Swapping side chains on a nanobody against a nucleotidyltransferase domain

The target was a nucleotidyltransferase domain-containing protein from a Dadabacteria bacterium, possibly one domain of a larger chain. The site spanned its N-terminal strand, a strand near its C-terminus, and neighboring loops and helices.

Target sequence: METVEAIDISSEQRGVLLALLKKHLPNTRVWVYGSRARFAAKKSSDLDMVVFAGSGQRRQVGDLREALEQSDLPFRVDLFVWDDMPERFREKIEGDHVTLVSPDH

Starting nanobody: QVQLQESGGGLVQAGGSLRLSCAASGTFSRIEKMGWYRQAPGKEREFVAAIGRLGITNYADSVKGRFTISRDNAKNTVYLQMNSLKPEDTAVYYCAVAAYSRSVGLFLLYWGQGTQVTVSS

Here is the predicted structure of the unmutated complex.
Amino acid sequence: METVEAIDISSEQRGVLLALLKKHLPNTRVWVYGSRARFAAKKSSDLDMVVFAGSGQRRQVGDLREALEQSDLPFRVDLFVWDDMPERFREKIEGDHVTLVSPDH
Amino acid sequence: QVQLQESGGGLVQAGGSLRLSCAASGTFSRIEKMGWYRQAPGKEREFVAAIGRLGITNYADSVKGRFTISRDNAKNTVYLQMNSLKPEDTAVYYCAVAAYSRSVGLFLLYWGQGTQVTVSS
Repeated sequence: METVEAIDISSEQRGVLLALLKKHLPNTRVWVYGSRARFAAKKSSDLDMVVFAGSGQRRQVGDLREALEQSDLPFRVDLFVWDDMPERFREKIEGDHVTLVSPDH
Repeated sequence: QVQLQESGGGLVQAGGSLRLSCAASGTFSRIEKMGWYRQAPGKEREFVAAIGRLGITNYADSVKGRFTISRDNAKNTVYLQMNSLKPEDTAVYYCAVAAYSRSVGLFLLYWGQGTQVTVSS
């Protein structure tokens, strides 16, 4: 039996993501979906990420996008806001994601 | 540690059906996703189906309408009902579980040992 991180990124990359998320969107739910949540990613695959930011956090989301683009991550982060997604995409993501950040703290 | 026990594989004629089962046991906080992957000889492991904690399902296009995934949360068990089987469904089928590991502090993806499914023409 083998085990790996459920999100297909390195521990260093996870640390970078978590630090930026904590800085810009503290206590906000974040899910990863797509190939990195299916253990099918290549090194260059994008990271598909959705944040459960509220309407009052649009500036913070924009700052996070800029910070992710300026980071040392070797892949692009496609960042979406949950409430902005069409319902069909939300249904698919609810069935096939892995939690990156839980707001319980 | 999470332990996965797969069952239900075997040999079946094209057009037939099989039902795979995978029971998860051991120490874990919560299971977020359960699913099935498969690997045919000479090919990369590919996604088949997944089911989240709320019962929402996703399927690979190649199995949509023929395979049905379900879970029994009380038993921490996932099932894959495979109908209208084709020779191209021949593969080793792996159970996969995304669960929180308190010792690591992360969600980990656990893999079973696999069960062989062979579909004869």

All structures and binding outcomes here were computed by a model, and none was measured. Residues are numbered sequentially along each chain, without an antibody scheme.

In the starting model, the binder's CDR3 lay along the target's N-terminal strand, with backbone hydrogen bonds from binder Phe107 and Leu109 to target Ala6 and Val4. In CDR1, binder Glu32 hydrogen-bonded to target Thr99, and binder Lys33 formed a salt bridge with target Asp96. Each mutant was built on the best design so far and compared with it.

The first mutant, N58T in CDR2, was predicted to leave binding about the same. Binder Asn58 had rested against target Asp96, but the threonine mutant could not be placed reliably, so contacts offered no explanation. Asparagine stayed.

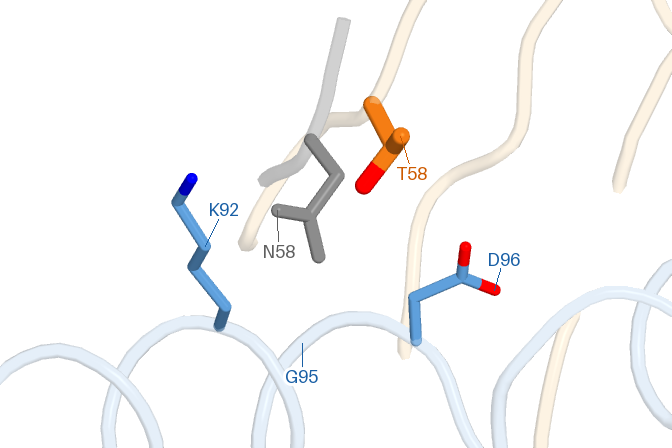
N58T near target Lys92, Gly95 and Asp96, with the old side chain gray, the new one orange and target residues blue. These views use one predicted model apiece and draw its polar contacts as dashes; the description keeps to bonds found in a majority of the models.

Together, E32D, I56A and L106R were predicted to improve binding. In the binder, the shorter Asp32 kept the hydrogen bonds to target Thr99, and Ala56 met target Glu94 where isoleucine had met Gly95. Binder Arg106 added a salt bridge to target Glu5, which leucine could not make, though it also brought positive charge near target Arg14. The bridge plausibly helped, but no swap was tested alone. All three were carried forward.

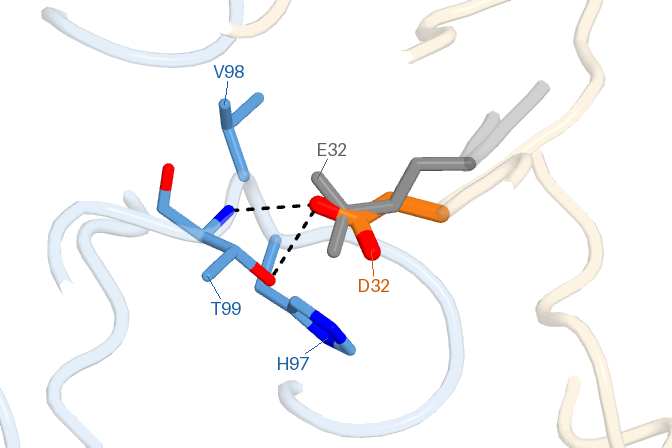
E32D beside target His97, Val98 and Thr99.

The CDR3 swap L109M had a negative predicted effect. Binder Leu109 had lain against target Val4 and Ala6, and the mutant gave no dependable model. A longer, more flexible side chain may have fitted poorly so close to the paired backbones. The swap was dropped.

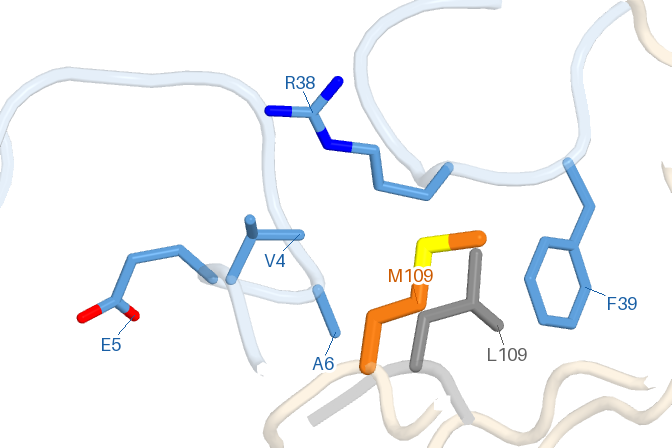
L109M among target Val4, Ala6, Arg38 and Phe39.

D32G was predicted to impair binding severely. Binder Asp32 had hydrogen-bonded to target Thr99, including its backbone, and the mutant's placement was uncertain. Glycine has no side chain to accept such bonds and loosens a loop, either of which could explain the loss. Aspartate was retained.

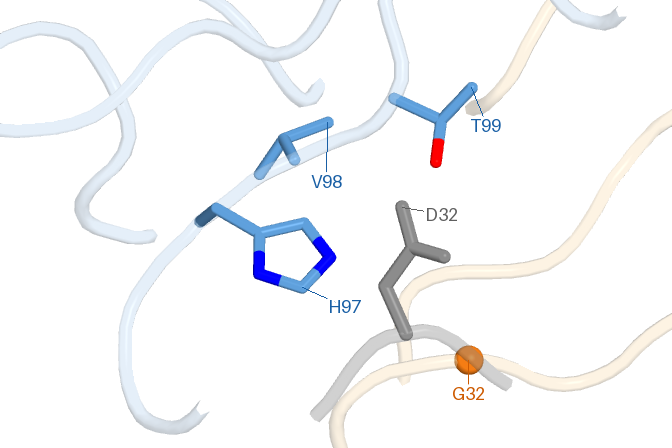
D32G next to target His97, Val98 and Thr99.

For F107Y with L109A, the predicted effect was positive. Binder Tyr107 kept phenylalanine's contacts with target Ala6, Val98 and Thr99. Binder Ala109 kept the backbone bond to target Val4 and now touched Phe39 as well as Ala6. Elsewhere, binder Trp111 moved from target Glu2 to Phe39, and binder Asn58 gained a hydrogen bond to target Asp96. The smaller residue may have let the loop settle closer, although credit belonged to the pair. This became the best design so far.

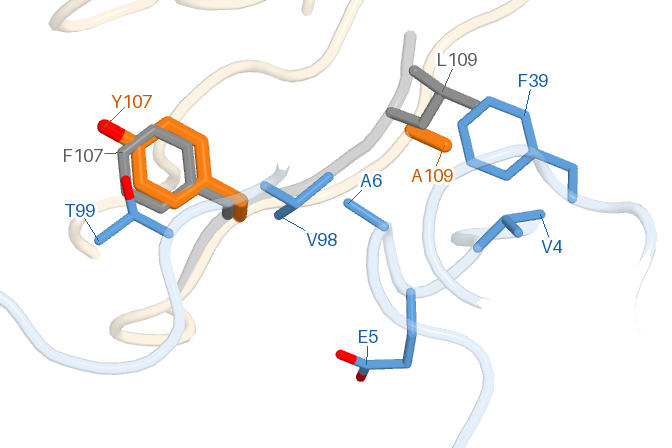
L109A and F107Y with target Val4, Ala6, Phe39, Val98 and Thr99.

Combining R106Y and Y107K was predicted to impair binding greatly. No trustworthy complex emerged, but tyrosine could not have kept binder Arg106's salt bridge to target Glu5, and lysine replaced the ring that had covered target Val98 and Thr99. Either might have been costly, and neither was kept.

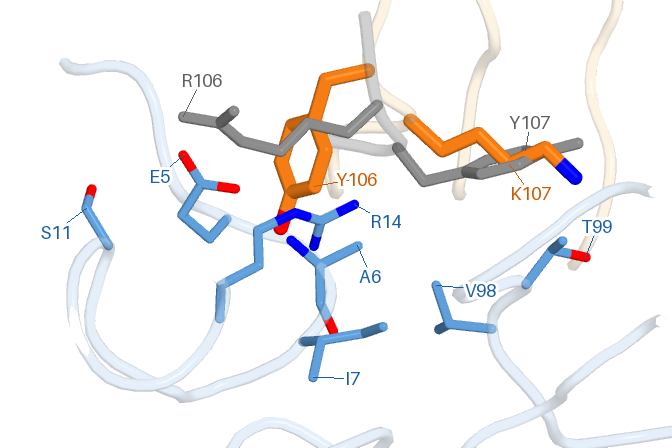
Y107K and R106Y laid onto the earlier design's pose, near target Glu5, Arg14, Val98 and Thr99.

A50R with A109L had a strongly negative predicted effect. Binder Ala50, in CDR2, had touched target Asp96, and binder Ala109 had sat against target Ala6 and Phe39. The mutant's position was unresolved. Since leucine had been accommodated at 109 earlier, crowding by the arginine was a reasonable suspicion, though untested. Both alanines stayed.

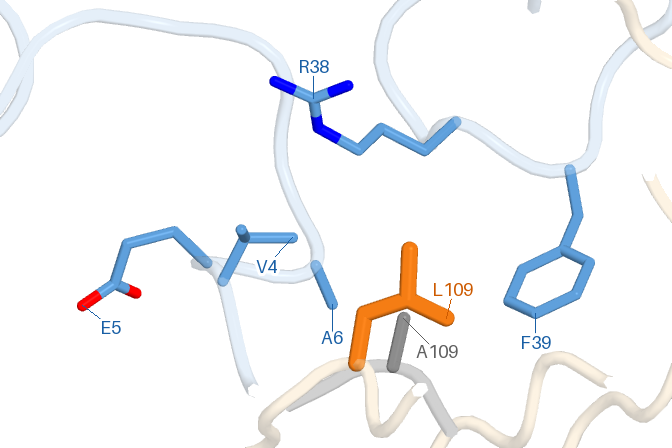
A109L near target Val4, Ala6, Arg38 and Phe39.

A large predicted loss of binding followed D32N with Y107H, and the model could not settle on a complex. Binder Asp32 had only grazed target Thr99 at this stage, while binder Tyr107 lay against target Val98 and Thr99. These modest-looking swaps removed a charge and substituted a smaller, more polar ring, perhaps weakening the hold on that strand. Both were discarded.

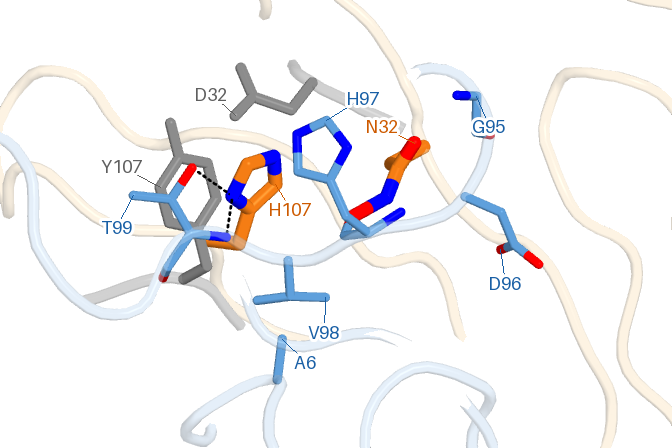
Y107H and D32N around target Ala6, His97, Val98 and Thr99.

G52L paired with Y107G was also predicted to impair binding sharply, and yielded no reliable structure. Binder Gly52 had skimmed target Glu94 and Gly95, where a leucine may have lacked room, while glycine at binder position 107 removed the ring altogether. The pair was set aside.

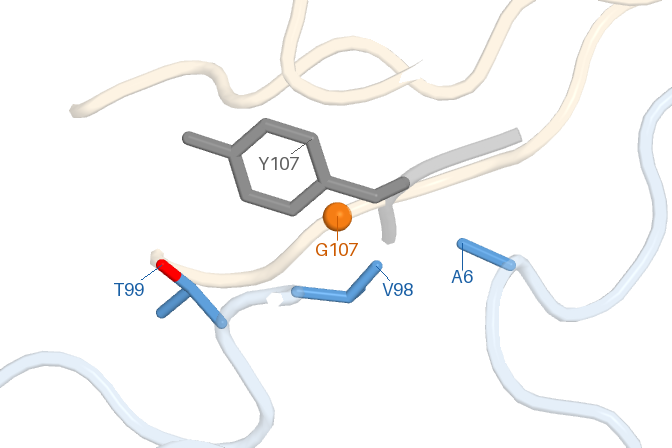
Y107G beside target Ala6, Val98 and Thr99.

On its own, A98V in CDR3 was predicted to improve binding. The binder's alanine had hardly reached target Ala6 and Val98, whereas valine nestled against both, probably filling a small hydrophobic gap. Binder Asp32 gained contact with target His97 and Val98, although binder Tyr107 left target Val98 and binder Ala50 and Asn58 lost interactions with target Asp96. The swap joined the best design so far.

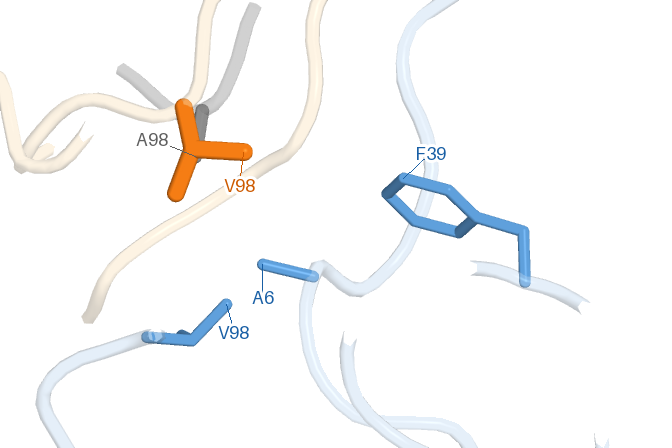
A98V facing target Ala6, Phe39 and Val98.

The predicted effect of V98L with Y107A was strongly negative, and the mutant could not be positioned with confidence. Leucine may have overfilled the space beside target Ala6 and Val98, but binder Tyr107's ring had also been removed from target Thr99, so the cause was unclear. Neither swap was adopted.

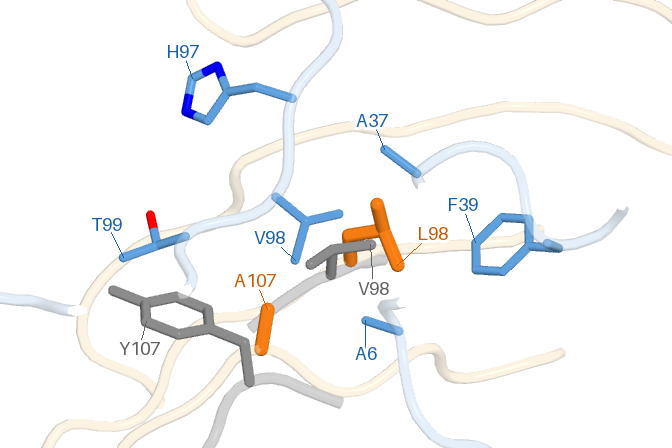
V98L and Y107A near target Ala6, Phe39, Val98 and Thr99.

Y107E with L108F was predicted to impair binding heavily. Binder Glu107 still touched target Thr99 and hydrogen-bonded to its backbone, but binder Asp32 lost its own bond to that backbone, along with contacts to target His97 and Val98. The two acids may have competed. Binder Phe108 reached target Glu5 but, unlike leucine, not Thr3. The mutant was dropped.

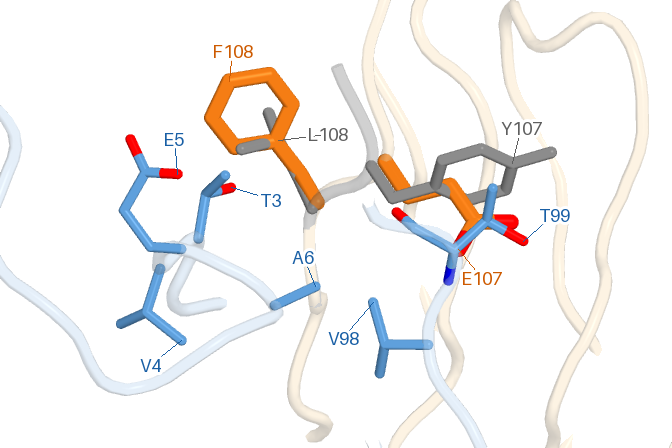
L108F and Y107E with target Thr3, Glu5, Val98 and Thr99.

Tested alone, L108F had a negative predicted effect. The ring spread across target Thr3, Val4 and Glu5, and binder Phe47, Ala50 and Asn58 gained interactions with target Asp96, yet binder Asp32 suffered the same losses as before. The bulkier residue apparently shifted the binder, so those losses did not require Glu107, although the glutamate seemed to have deepened the predicted damage. Leucine stayed.

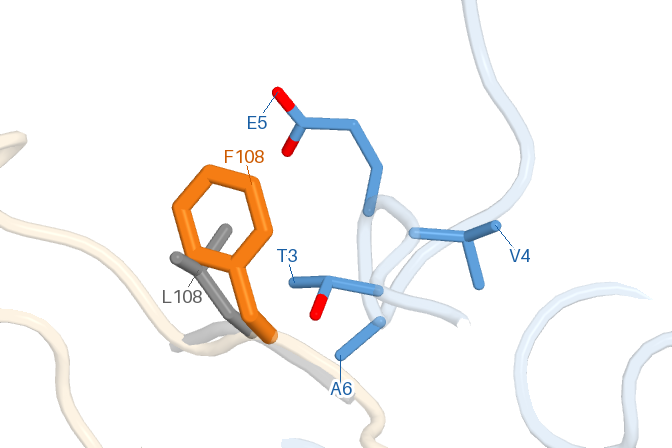
L108F along target Thr3, Val4, Glu5 and Ala6.

Y107A by itself was predicted to impair binding greatly. Alanine made a backbone hydrogen bond to target Ala6 but gave up the contact with Thr99, and binder Leu108 lost target Glu5. Binder Tyr100 moved onto target Thr99 and Ser102, while binder Arg30 came near the like-charged target Arg29. This isolated swap suggested that losing the ring could account for much of the trouble in earlier mutants at 107. Tyrosine was kept.

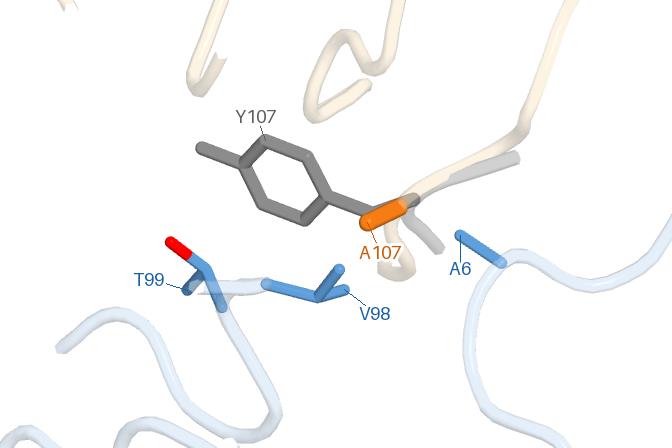
Y107A near target Ala6, Val98 and Thr99.

Together, R30S in CDR1 and R53S in CDR2 had a positive predicted effect. The binder's arginines had merely brushed target Ser102 and Glu94, respectively. Binder Ser30 lightly met target His105, and binder Ser53 made no lasting contact. Elsewhere, binder Asn58 gained contact with target Asp96, and binder Tyr100 with target His105. Trimming long, little-used side chains may have eased the fit, though the contacts explained little. Both were carried forward.

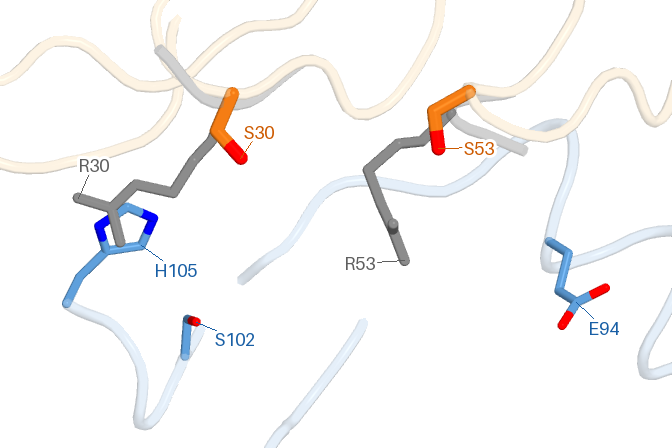
R30S and R53S with target Glu94, Ser102 and His105.

The triple mutant D32F, A56K and Y107Q was predicted to impair binding severely. Binder Asp32 had by now hydrogen-bonded to target His97 and Thr99, which phenylalanine's side chain could not do, and Phe32 drifted out of contact. Binder Lys56 reached target Glu94, and binder Gln107 touched target Val98 and hydrogen-bonded to the Thr99 backbone, evidently without compensating. None was retained.

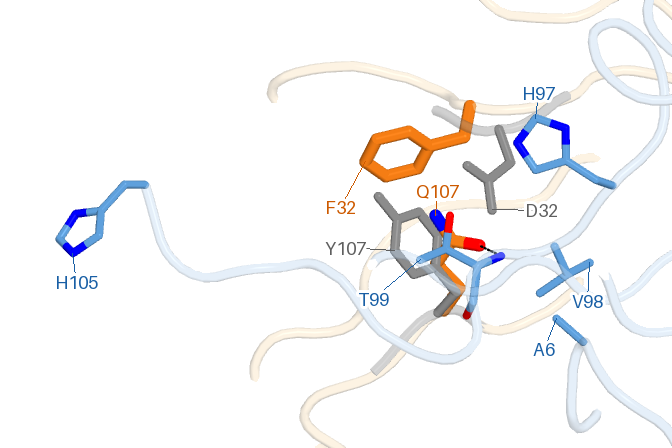
Y107Q and D32F around target His97, Val98 and Thr99.

For D32N with A109G, the predicted effect was strongly negative. Binder Asn32 only skimmed target His97, Val98 and Thr99, without aspartate's hydrogen bonds. Binder Gly109 kept the backbone bond to target Val4 but lost Ala6 and Phe39, suggesting that alanine's methyl group had been useful. Both swaps were rejected.

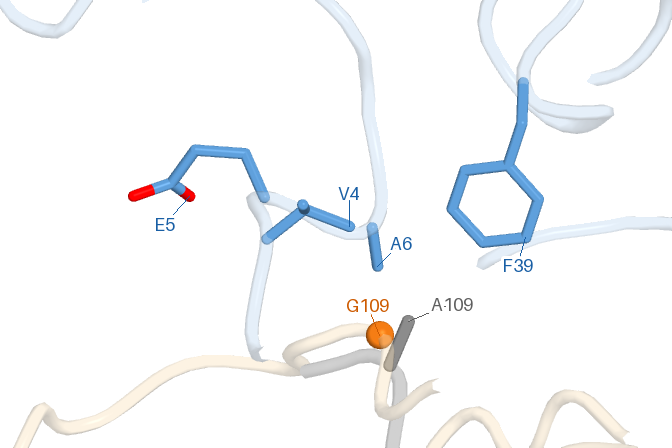
A109G beside target Val4, Ala6 and Phe39.

The best design overall therefore carried R30S, E32D, R53S, I56A, A98V, L106R, F107Y and L109A. It was predicted to bind far better than the start, with a confidently modelled interface.

Final nanobody: QVQLQESGGGLVQAGGSLRLSCAASGTFSSIDKMGWYRQAPGKEREFVAAIGSLGATNYADSVKGRFTISRDNAKNTVYLQMNSLKPEDTAVYYCAVVAYSRSVGRYLAYWGQGTQVTVSS

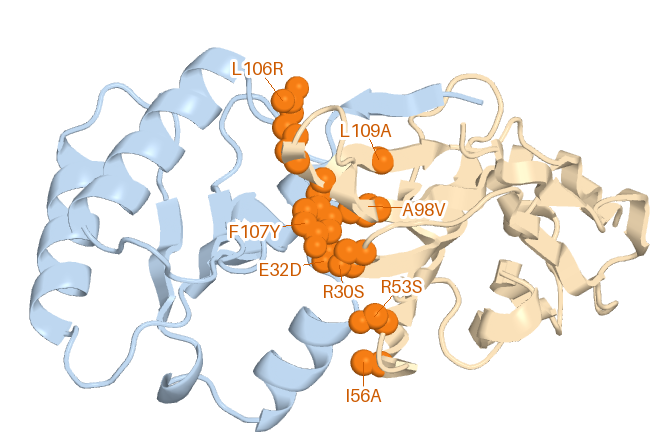
The whole final complex, with the target pale blue, the binder pale orange and side chains that differ from the start as orange spheres.

The predictions favored a binder that paired its backbone with the target's N-terminal strand, through binder Ala109 to target Val4 and binder Trp111 to target Glu2. Along CDR3 they favored an aromatic ring at 107 against target Thr99, leucine at 108 over target Thr3 and Glu5, and valine at 98 against target Ala6 and Val98. Less certainly, since these arrived in combinations, they favored alanine at binder position 109, arginine at 106 opposite target Glu5, and serines at 30 and 53. In CDR1 they favored an acid at 32, hydrogen-bonding to target His97 and Thr99, beside the untested salt bridge from binder Lys33 to target Asp96. They argued against removing that acid or the ring at 107, and against phenylalanine at 108 or methionine at 109, where extra bulk or length appeared to disturb the fit.